The target was the calponin-homology domain of dystrophin-1 from Caenorhabditis elegans.

Target sequence: EKLSEAIKQWCIEVMKSYEEIDVYDFTSSFRDGHAFNYLIHSYDRKLINLTKTAEMSAIDRIENAFAVAEKTWNVPRLLNPKDLHSDQLDSHSVLCYLMSLYLAMI

Starting nanobody, numbered sequentially along the chain: QVQLVESGGGLVRTGGSLRLSCAASGSSLKGKITKWYRQAPGLQREWIATIILEYIPEYASSVEGRFTGSRENEETVYLYLNNLEPEDTAVYYCEVVDVRRGLSYWGQGTQVTVSS

In silico complex, binder last:
Amino acid sequence: EKLSEAIKQWCIEVMKSYEEIDVYDFTSSFRDGHAFNYLIHSYDRKLINLTKTAEMSAIDRIENAFAVAEKTWNVPRLLNPKDLHSDQLDSHSVLCYLMSLYLAMI
Amino acid sequence: QVQLVESGGGLVRTGGSLRLSCAASGSSLKGKITKWYRQAPGLQREWIATIILEYIPEYASSVEGRFTGSRENEETVYLYLNNLEPEDTAVYYCEVVDVRRGLSYWGQGTQVTVSS
């Protein structure tokens, strides 16, 4: 099995529990920062305050998820939040981060 | 500390093949992400492959079908470069991401030169 397919299915399955979100790629689907926080929240709801993340900017949401993952599991900062809004972003960069997050959580 | 050593680079003619290796001394690569990059003169470093045990390797479109990554033991990852072209000339690097420790390690690179 390809890791990219496993990660995609993981994201799709998690998002079933959260309204108004589709994950269909590894770039635009993550740009607003919600998906990263939902993945962590689905593991342990105490790690993410969804009321607060709803009020954040996109960049702040992404930073919140990256900071929580780093503190909780030592997930390395393979992306910076600004990278999600760069026109040079490719899907591989997001996928590598998600692979690191997924492997740390299991 | 993990030390990474790339090897297997060299001079080959167009259409030739090389096998690169990324070896970790004193540590297992199990559960770690191994990534290959290359950097041609005057260009930015380009991701080309990701290899992790238990999963099928993934490749950049520029090399898919010609390059094959493999992990045959817990200490070494290989990258087989086939049907090489002059545009593949670059220094090739491996990076290992240790997700448990939150660290990444880089090798020093190995030069691949493809002549006509």
């Amino acid at each position: 099995e390809k890791l990219s397919e496993a990660i995609k299915q993981w994201c799709i399955e998690v998002m079933k529990s959260y309204e108004e979100i589709d994950v269909y790629d590894f770039t635009s689907s993550f740009r607003d920062g919600h998906a990263f926080n939902y993945l962590i929240h689905s593991y342990d709801r105490k790690l993410i305050n969804l009321t607060k993340t709803a009020e954040m900017s996109a960049i702040d949401r992404i930073e919140n998820a990256f900071a929580v993952a780093e503190k909780t599991w030592n997930v390395p900062r393979l992306l910076n939040p600004k990278d999600l809004h760069s026109d040079q972003l490719d899907s591989h960069s997001v996928l590598c981060y998600l692979m690191s997050l997924y492997l740390a959580m299991i | 500390q993990v030390q990474l050593v790339e090897s297997g680079g060299g001079l080959v003619r167009t259409g030739g093949s090389l096998r690169l290796s990324c070896a970790a001394s004193g540590s297992s690569l199990k559960g770690k992400i191994t990534k290959w990059y290359r950097q041609a003169p005057g260009l930015q470093r380009e991701w080309i492959a990701t290899i992790i045990l238990e999963y099928i390797p993934e490749y950049a479109s520029s090399v898919e079908g010609r390059f094959t990554g493999s992990r045959e033991n817990e200490e070494t990852v290989y990258l087989y470069l086939n049907n090489l072209e002059p545009e593949d000339t670059a220094v090739y690097y491996c990076e290992v991401v240790d997700v448990r420790r939150g660290l990444s390690y880089w090798g020093q690179g190995t030069q691949v030169t493809v002549s006509s």

All the structures and binding effects that follow were computed, and none was measured.

## Variant 1: Val99Tyr

We began with Val99Tyr, in the binder's CDR3. The starting design had no credible bound pose, so the valine had no contacts to speak of. The substitution tightened the predicted grip. A pose emerged with Tyr99 against the target's helical Ser100 and Leu103, probably because the larger side chain could reach that surface. This became the running best.

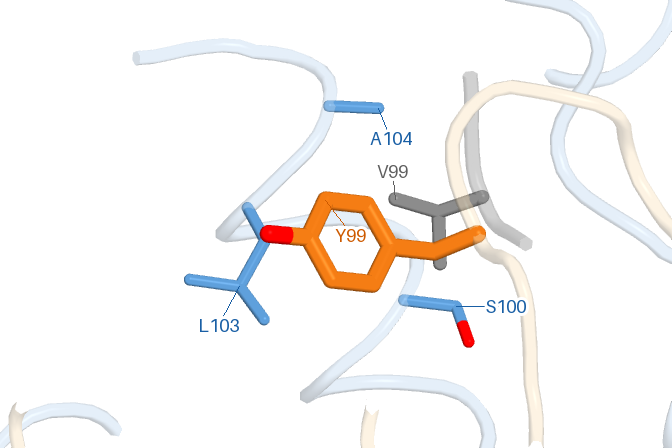
Val99Tyr beside target Ser100, Leu103 and Ala104, with the old side chain gray, the new one orange and the target's residues blue. These views use one predicted model apiece and draw its polar contacts as dashes; the discussion ignores those that don't recur across predictions.

## Variant 2: Tyr55Phe

Tyr55Phe removed the hydroxyl from a CDR2 ring that lay against the target's Lys2 and Leu3. The binder was expected to bind far less avidly, and no reliable pose remained. Tyr55 had shown no hydrogen bond, so the contacts did not explain the loss.

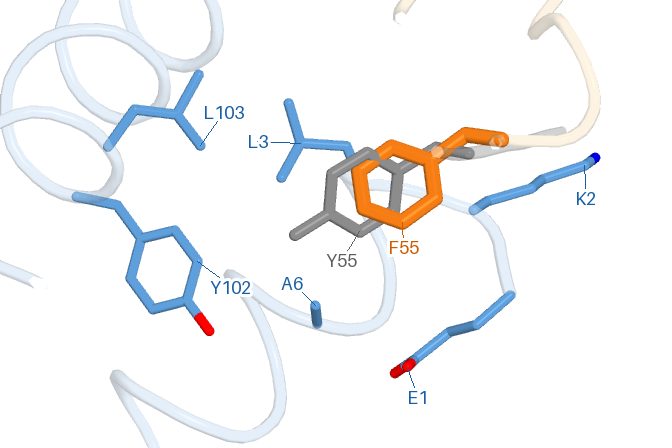
Tyr55Phe laid onto the earlier pose, near target Lys2, Leu3 and Ala6.

## Variant 3: Ile52Asp + Glu58Asp + Arg100Ala

In CDR2, Ile52 rested on the target's Leu3, while Glu58 touched Lys2 and hydrogen-bonded to Ser4 and the backbone of Leu3 and Ser4. In CDR3, Arg100's backbone bonded to target Asn74. Ile52Asp + Glu58Asp + Arg100Ala was predicted to bind much more weakly than the running best, without a trustworthy pose. A charge beside leucine could be costly, but the three effects were inseparable.

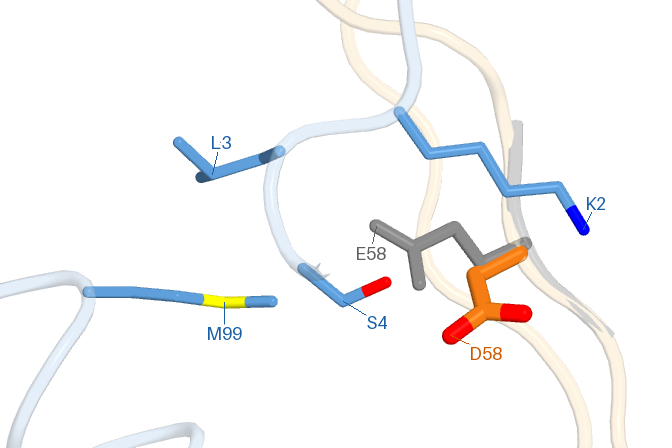
Glu58Asp laid onto the earlier pose, near target Lys2, Leu3 and Ser4.

## Variant 4: Tyr55Phe + Val97Ile + Tyr99Val

These substitutions altered Tyr55, on the target's Lys2 and Leu3; Val97, which grazed its Ser100; and Tyr99, on its Ser100 and Leu103. The predicted outcome was a large loss of affinity, with no settled pose. Both tyrosine replacements had separately looked unfavorable, so we learned little about Ile97.

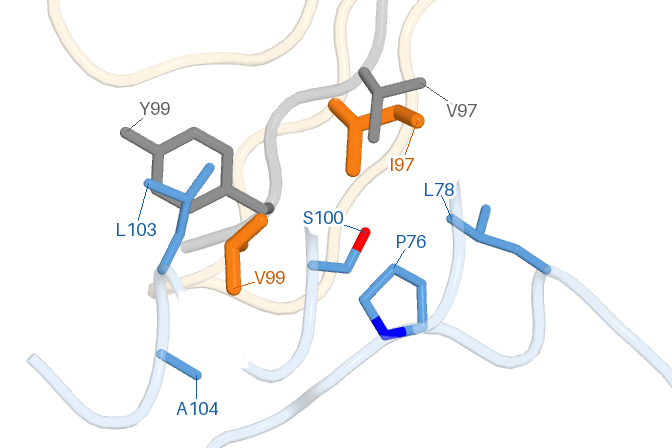
Tyr99Val and Val97Ile near target Pro76, Ser100 and Leu103.

## Variant 5: Glu58Asp

On its own, Glu58Asp shortened the acid that hydrogen-bonded to the target's Leu3 and Ser4. It rendered the modelled binder less potent than the running best and left the pose uncertain. In this setting, aspartate may have been too short to maintain those bonds.

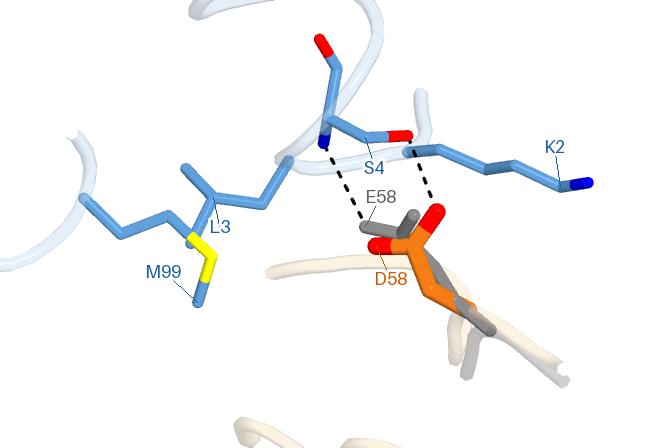
Glu58Asp near target Lys2, Leu3 and Ser4.

## Variant 6: Ile52Val

Ile52Val trimmed a carbon from a side chain touching the target's Leu3. The computed grip tightened. Valine still touched Leu3, so the contacts offered no clear reason, though a smaller hydrophobic group may have fitted more comfortably. Val52 joined Tyr99 in the running best.

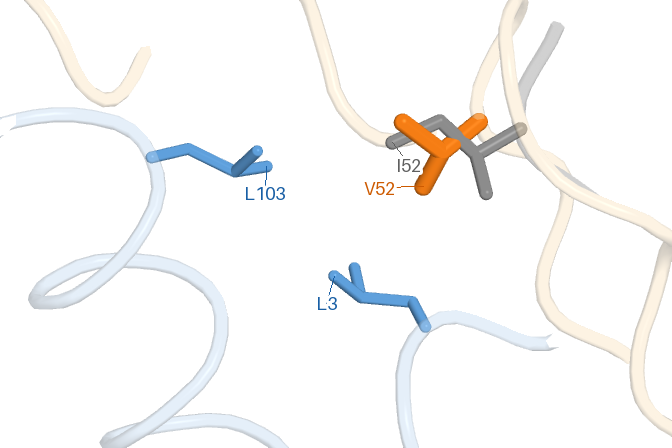
Ile52Val beside target Leu3 and Leu103.

## Variant 7: Gly102His

Gly102His added a side chain in CDR3, where the glycine made a backbone-to-backbone hydrogen bond with the target's Asn74. Predicted binding was far less avid, and the pose became unreliable. Histidine may have crowded the target, or resisted a backbone shape that glycine allowed.

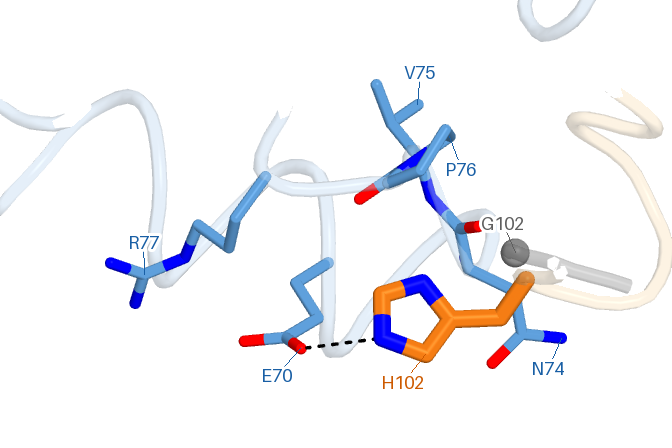
Gly102His near target Asn74, Val75 and Pro76.

## Variant 8: Tyr55Ile

We next evaluated Tyr55Ile, replacing the ring on the target's Leu3 with a branched aliphatic group. This binder was predicted to bind much more weakly than the running best and had no convincing pose. Since phenylalanine had also fared badly, hydrophobicity alone seemed insufficient here.

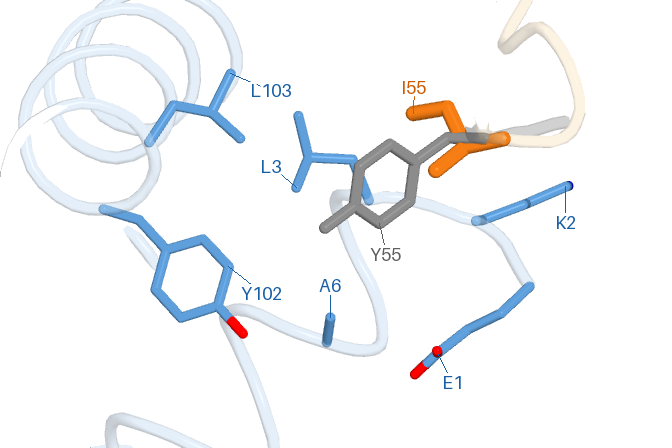
Tyr55Ile laid onto the earlier pose, near target Lys2, Leu3 and Ala6.

## Variant 9: Val52Leu + Tyr55Phe + Tyr99Val

Val52 and Tyr55 shared the target's Leu3, and Tyr99 covered its Ser100, Leu103 and Ala104. For Val52Leu + Tyr55Phe + Tyr99Val, the prediction was a loss of affinity.

A pose survived, with Leu52 on target Leu3, Met99 and Leu103, Phe55 on Leu3 and Ala6, and Val99 on Val75 and Ser100. The binder gained hydrogen bonds from Thr50 to target His92 and from Ile56 to the Leu3 backbone, but lost those from Glu58 to that backbone and from Gly102 to Asn74. The new contacts apparently did not make up for what was given up.

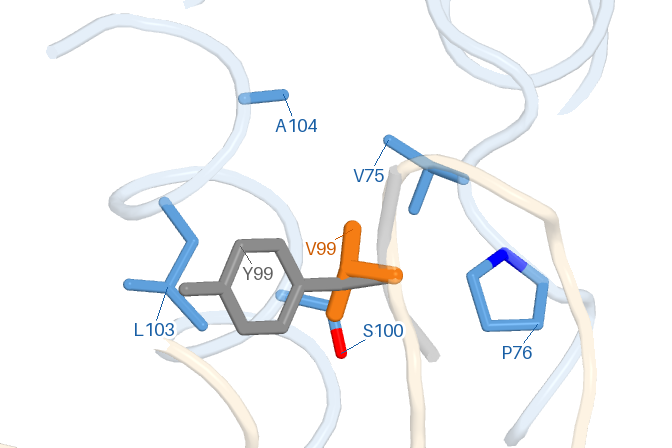
Tyr99Val near target Val75, Ser100, Leu103 and Ala104.

## Variant 10: Tyr55Phe

Tyr55Phe returned, now alongside Val52, with the tyrosine resting on the target's Leu3. It made the binder far less potent in the prediction, and no dependable pose was found. The hydroxyl seemed to matter in both backgrounds, for reasons the contacts did not reveal.

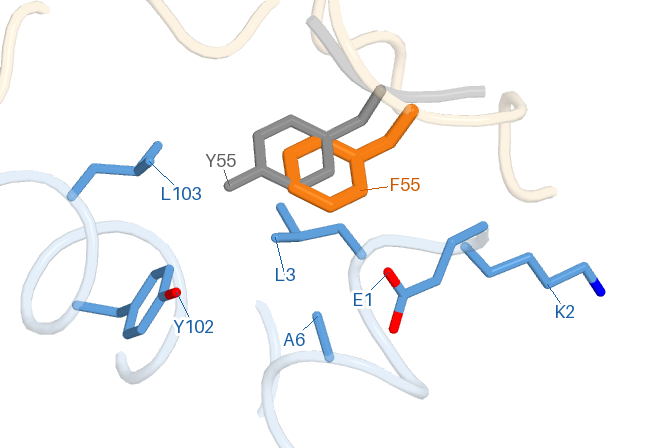
Tyr55Phe near target Lys2, Leu3 and Ala6.

## Variant 11: Tyr55Phe + Ile56Thr + Glu58Asp

All three substitutions lay in CDR2. Tyr55 touched the target's Leu3, Ile56 touched Glu1 and Lys2 and bonded to Glu1 through the backbone, and Glu58 bonded to Leu3 and Ser4. Together they loosened the predicted grip.

Phe55 stayed on target Leu3. Thr56 kept the backbone bond but no longer packed against Glu1, and Asp58 held Ser4 but lost the Leu3 backbone. Those losses may have outweighed a new salt bridge from binder Glu64 to target Lys2.

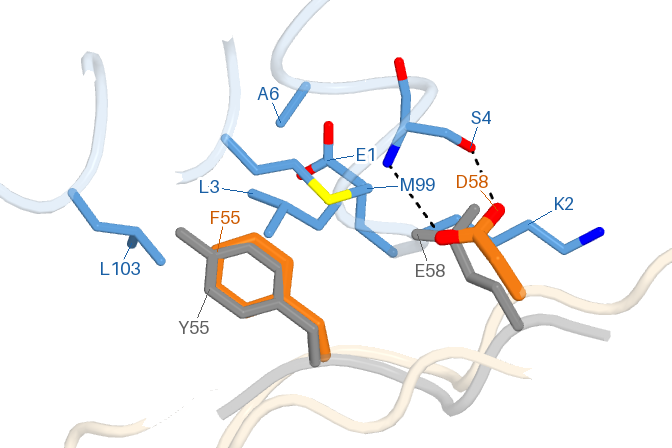
Glu58Asp and Tyr55Phe near target Lys2, Leu3 and Ser4.

## Variant 12: Tyr99Thr

Tyr99Thr put a small polar residue in place of the ring spanning the target's Ser100, Leu103 and Ala104. The binder was expected to bind less avidly. Threonine reached only Ser100, suggesting that covering the neighboring hydrophobic surface had been valuable.

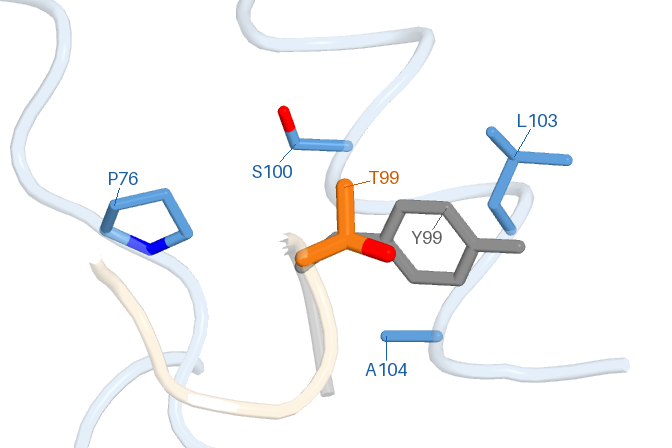
Tyr99Thr near target Ser100, Leu103 and Ala104.

## Variant 13: Ile33Tyr + Thr50Asn + Tyr99Gln

These positions faced one target helix: CDR1's Ile33 touched its Met99 and Leu103, CDR2's Thr50 its Met99, and Tyr99 its Ser100, Leu103 and Ala104. The variant was computed to bind much more weakly than the running best, with no clear pose. Added polarity or bulk may have suited this largely hydrophobic patch poorly, though no substitution could be singled out.

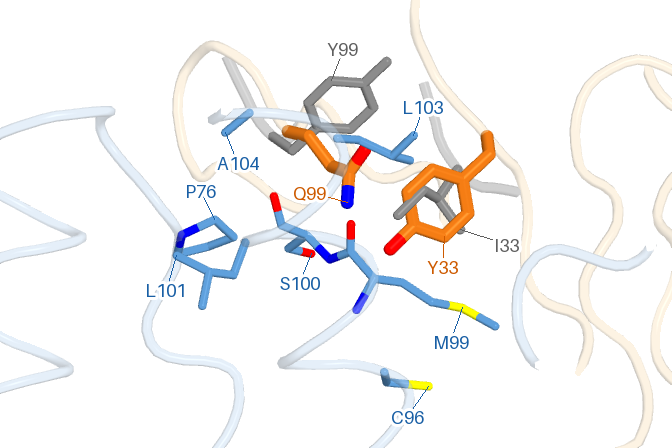
Tyr99Gln and Ile33Tyr laid onto the earlier pose, near target Met99, Ser100 and Leu103.

## Variant 14: Ile33Met + Ile56Lys + Glu58Asp

Here Ile33 had touched the target's Met99 and Leu103, Ile56 its Glu1 and Lys2, and Glu58 its Lys2, Leu3 and Ser4. The predicted outcome of the three substitutions was a gain of affinity.

The pose shifted. Met33 met target Cys96, Lys56 kept the old contacts and the backbone bond to Glu1, and Asp58 touched Lys2 and His92 while bonding to Ser4. In the binder's framework, Tyr37 gained a hydrogen bond to target Asp90, Trp47 packed against Asp90, and Gln44 reached Gln88. The bonds from Trp47 to target His92 and Gly102 to Asn74 disappeared.

Aspartate, unfavorable alone earlier, may have suited the new geometry, and lysine may have complemented target Glu1. The credit belonged to the combination, which became the running best.

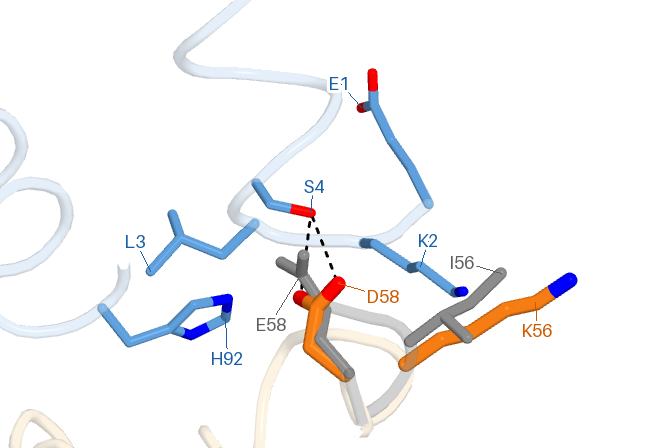
Glu58Asp and Ile56Lys near target Glu1, Lys2, Ser4 and His92, with the old binder laid onto the new pose.

## Variant 15: Arg100Tyr

Arg100Tyr changed a CDR3 residue that now only brushed the target's Pro76 and Leu103. It left the modelled binder less potent than the running best. Tyr100 made only glancing contact with target Trp73, Asn74 and Leu103, and the pose moved. Binder Met33 traded target Cys96 for Met99, and Lys35 and Val52 gained packing, but the Tyr37 bond to Asp90 and the Gln44 contact with Gln88 vanished. Losing that framework support may have been the cost.

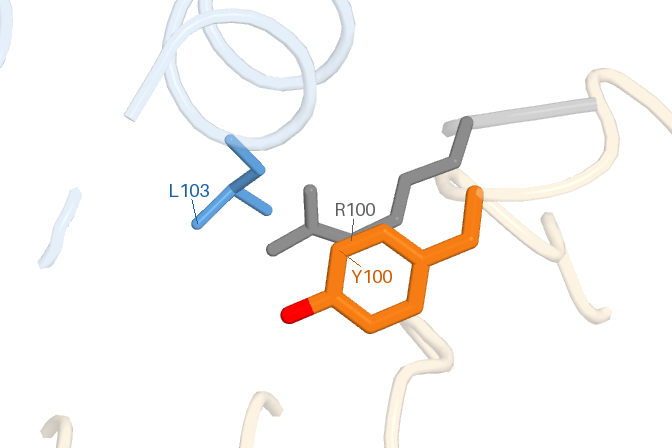
Arg100Tyr near target Leu103, with the old binder laid onto the new pose.

## Variant 16: Lys30Thr + Tyr99Ile + Arg100His

Lys30, in CDR1, had no lasting target contact. Tyr99 touched the target's Met99 and Leu103, with a backbone bond to Ser100, and Arg100 skimmed its Pro76 and Leu103. With all three replaced, the predicted grip tightened.

Ile99 kept the backbone bond and packed against target Leu78, Met99 and Ser100. Thr30 and His100 remained peripheral, while binder Met33 gained target Leu3 and Lys35 gained Cys96. A snugger hydrophobic fit at position 99 was plausible, but was not tested alone. All three were carried into the running best.

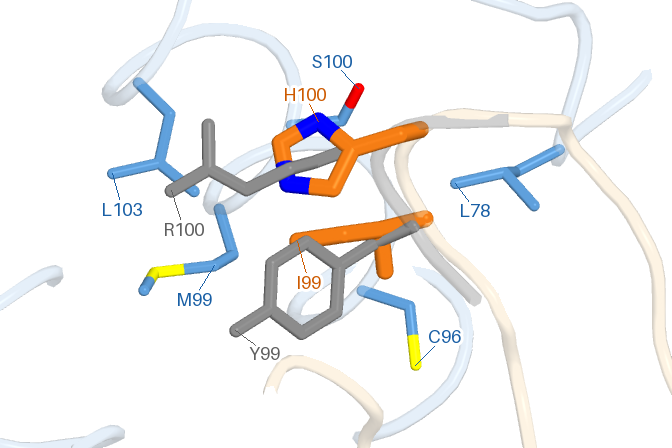
Tyr99Ile and Arg100His near target Leu78, Met99, Ser100 and Leu103.

## Variant 17: Tyr55Phe + Lys56Thr + Leu103Val

Tyr55 lay on the target's Lys2 and Leu3, and Lys56 on its Glu1 and Lys2. The binder's own Leu103, in CDR3, had no persistent contact. This variant was expected to bind far less avidly.

Phe55 lost target Lys2, Thr56 kept its backbone bond to Glu1 but lost the packing there, and Val103 stayed clear. Binder Met33 also left target Leu3, and Ile99 lost its bond to Ser100. A weaker hold on the target's N-terminus may have unsettled the wider interface.

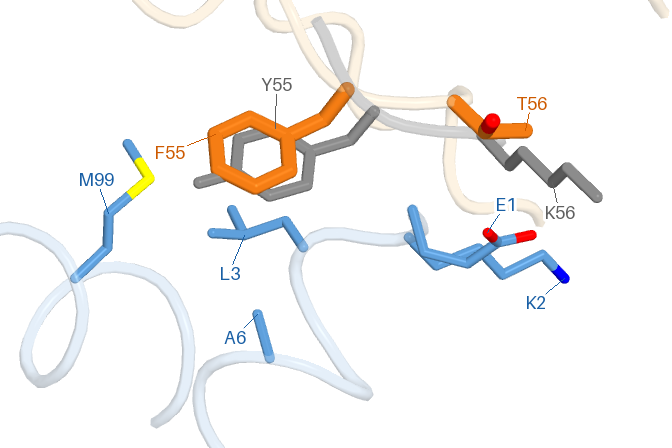
Tyr55Phe and Lys56Thr near target Glu1, Lys2 and Leu3.

## Variant 18: Asp58Trp

Asp58Trp replaced the small acid that touched the target's Lys2 and His92 and hydrogen-bonded to Ser4. Predicted binding was much weaker than for the running best, and no pose was convincing. Tryptophan could not reproduce the carboxylate's bonds and was probably too bulky.

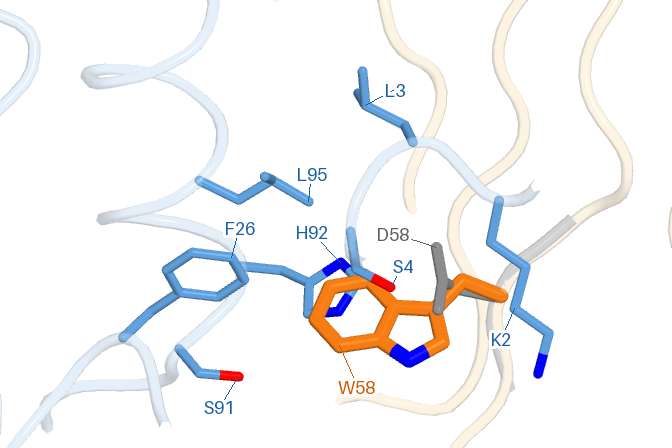
Asp58Trp laid onto the earlier pose, near target Lys2, Ser4 and His92.

## Variant 19: Val52Ile + Lys56Tyr + Pro57Tyr

Val52 touched the target's Leu3, Lys56 held its Glu1 and Lys2, and Pro57 grazed Lys2. The prediction for these three substitutions was a large loss of affinity, with no reliable pose. They reversed the favorable Ile52Val, added two rings and removed a proline that may have shaped CDR2; any of these could have contributed.

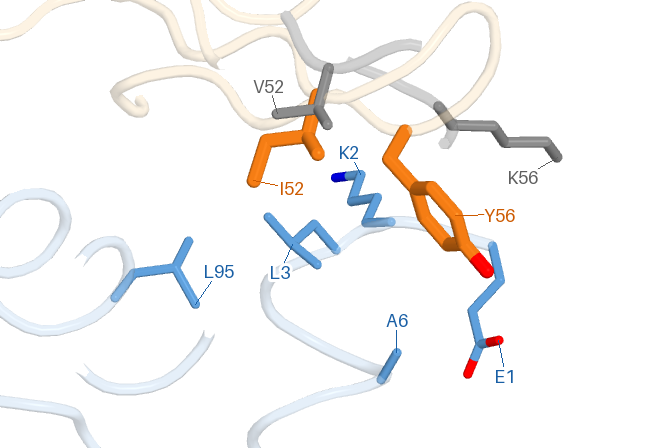
Lys56Tyr and Val52Ile laid onto the earlier pose, near target Glu1, Lys2 and Leu3.

## What the predictions favored

The best design overall was variant 16, carrying Lys30Thr + Ile33Met + Ile52Val + Ile56Lys + Glu58Asp + Val99Ile + Arg100His relative to the start. It was predicted to bind far better than the starting nanobody, with moderate confidence in its interface.

Final sequence: QVQLVESGGGLVRTGGSLRLSCAASGSSLTGKMTKWYRQAPGLQREWIATIVLEYKPDYASSVEGRFTGSRENEETVYLYLNNLEPEDTAVYYCEVVDIHRGLSYWGQGTQVTVSS

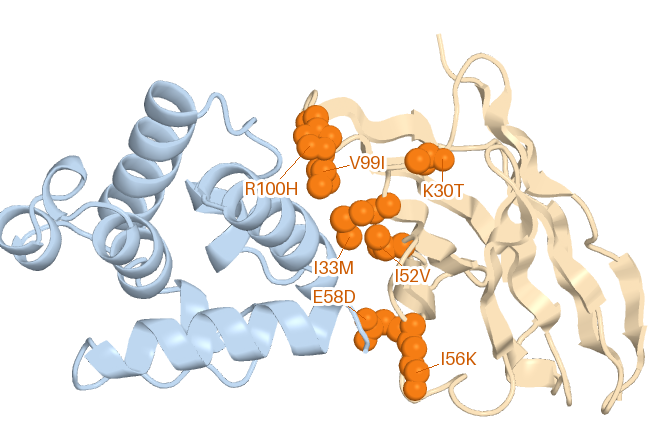
The final complex, with the target pale blue, the binder pale orange and side chains that differ from the start as orange spheres.

At the target's N-terminus, the predictions favored a compact valine at binder position 52 and tyrosine at 55, both against Leu3. In the final pose, Lys56 held target Glu1, a small acid at 58 bonded to Ser4, and Glu64 paired with Lys2.

Along the target's helix bearing Cys96, Met99 and Ser100, they favored hydrophobic packing: Met33, Val97 and the chain of Lys35 on Cys96, and a side chain larger than valine at binder position 99, either tyrosine or, with its companion substitutions, isoleucine. Nearby, binder Tyr37 and Thr50 supplied hydrogen bonds to target Asp90 and His92, with Trp47 packed against both.

They argued against replacing the binder's Tyr55, placing valine or threonine at 99, putting tryptophan at 58 or tyrosine at 100, and exchanging Gly102 for histidine. Aspartate at 58 was favored only together with Met33 and Lys56, so it was best treated as part of that combination.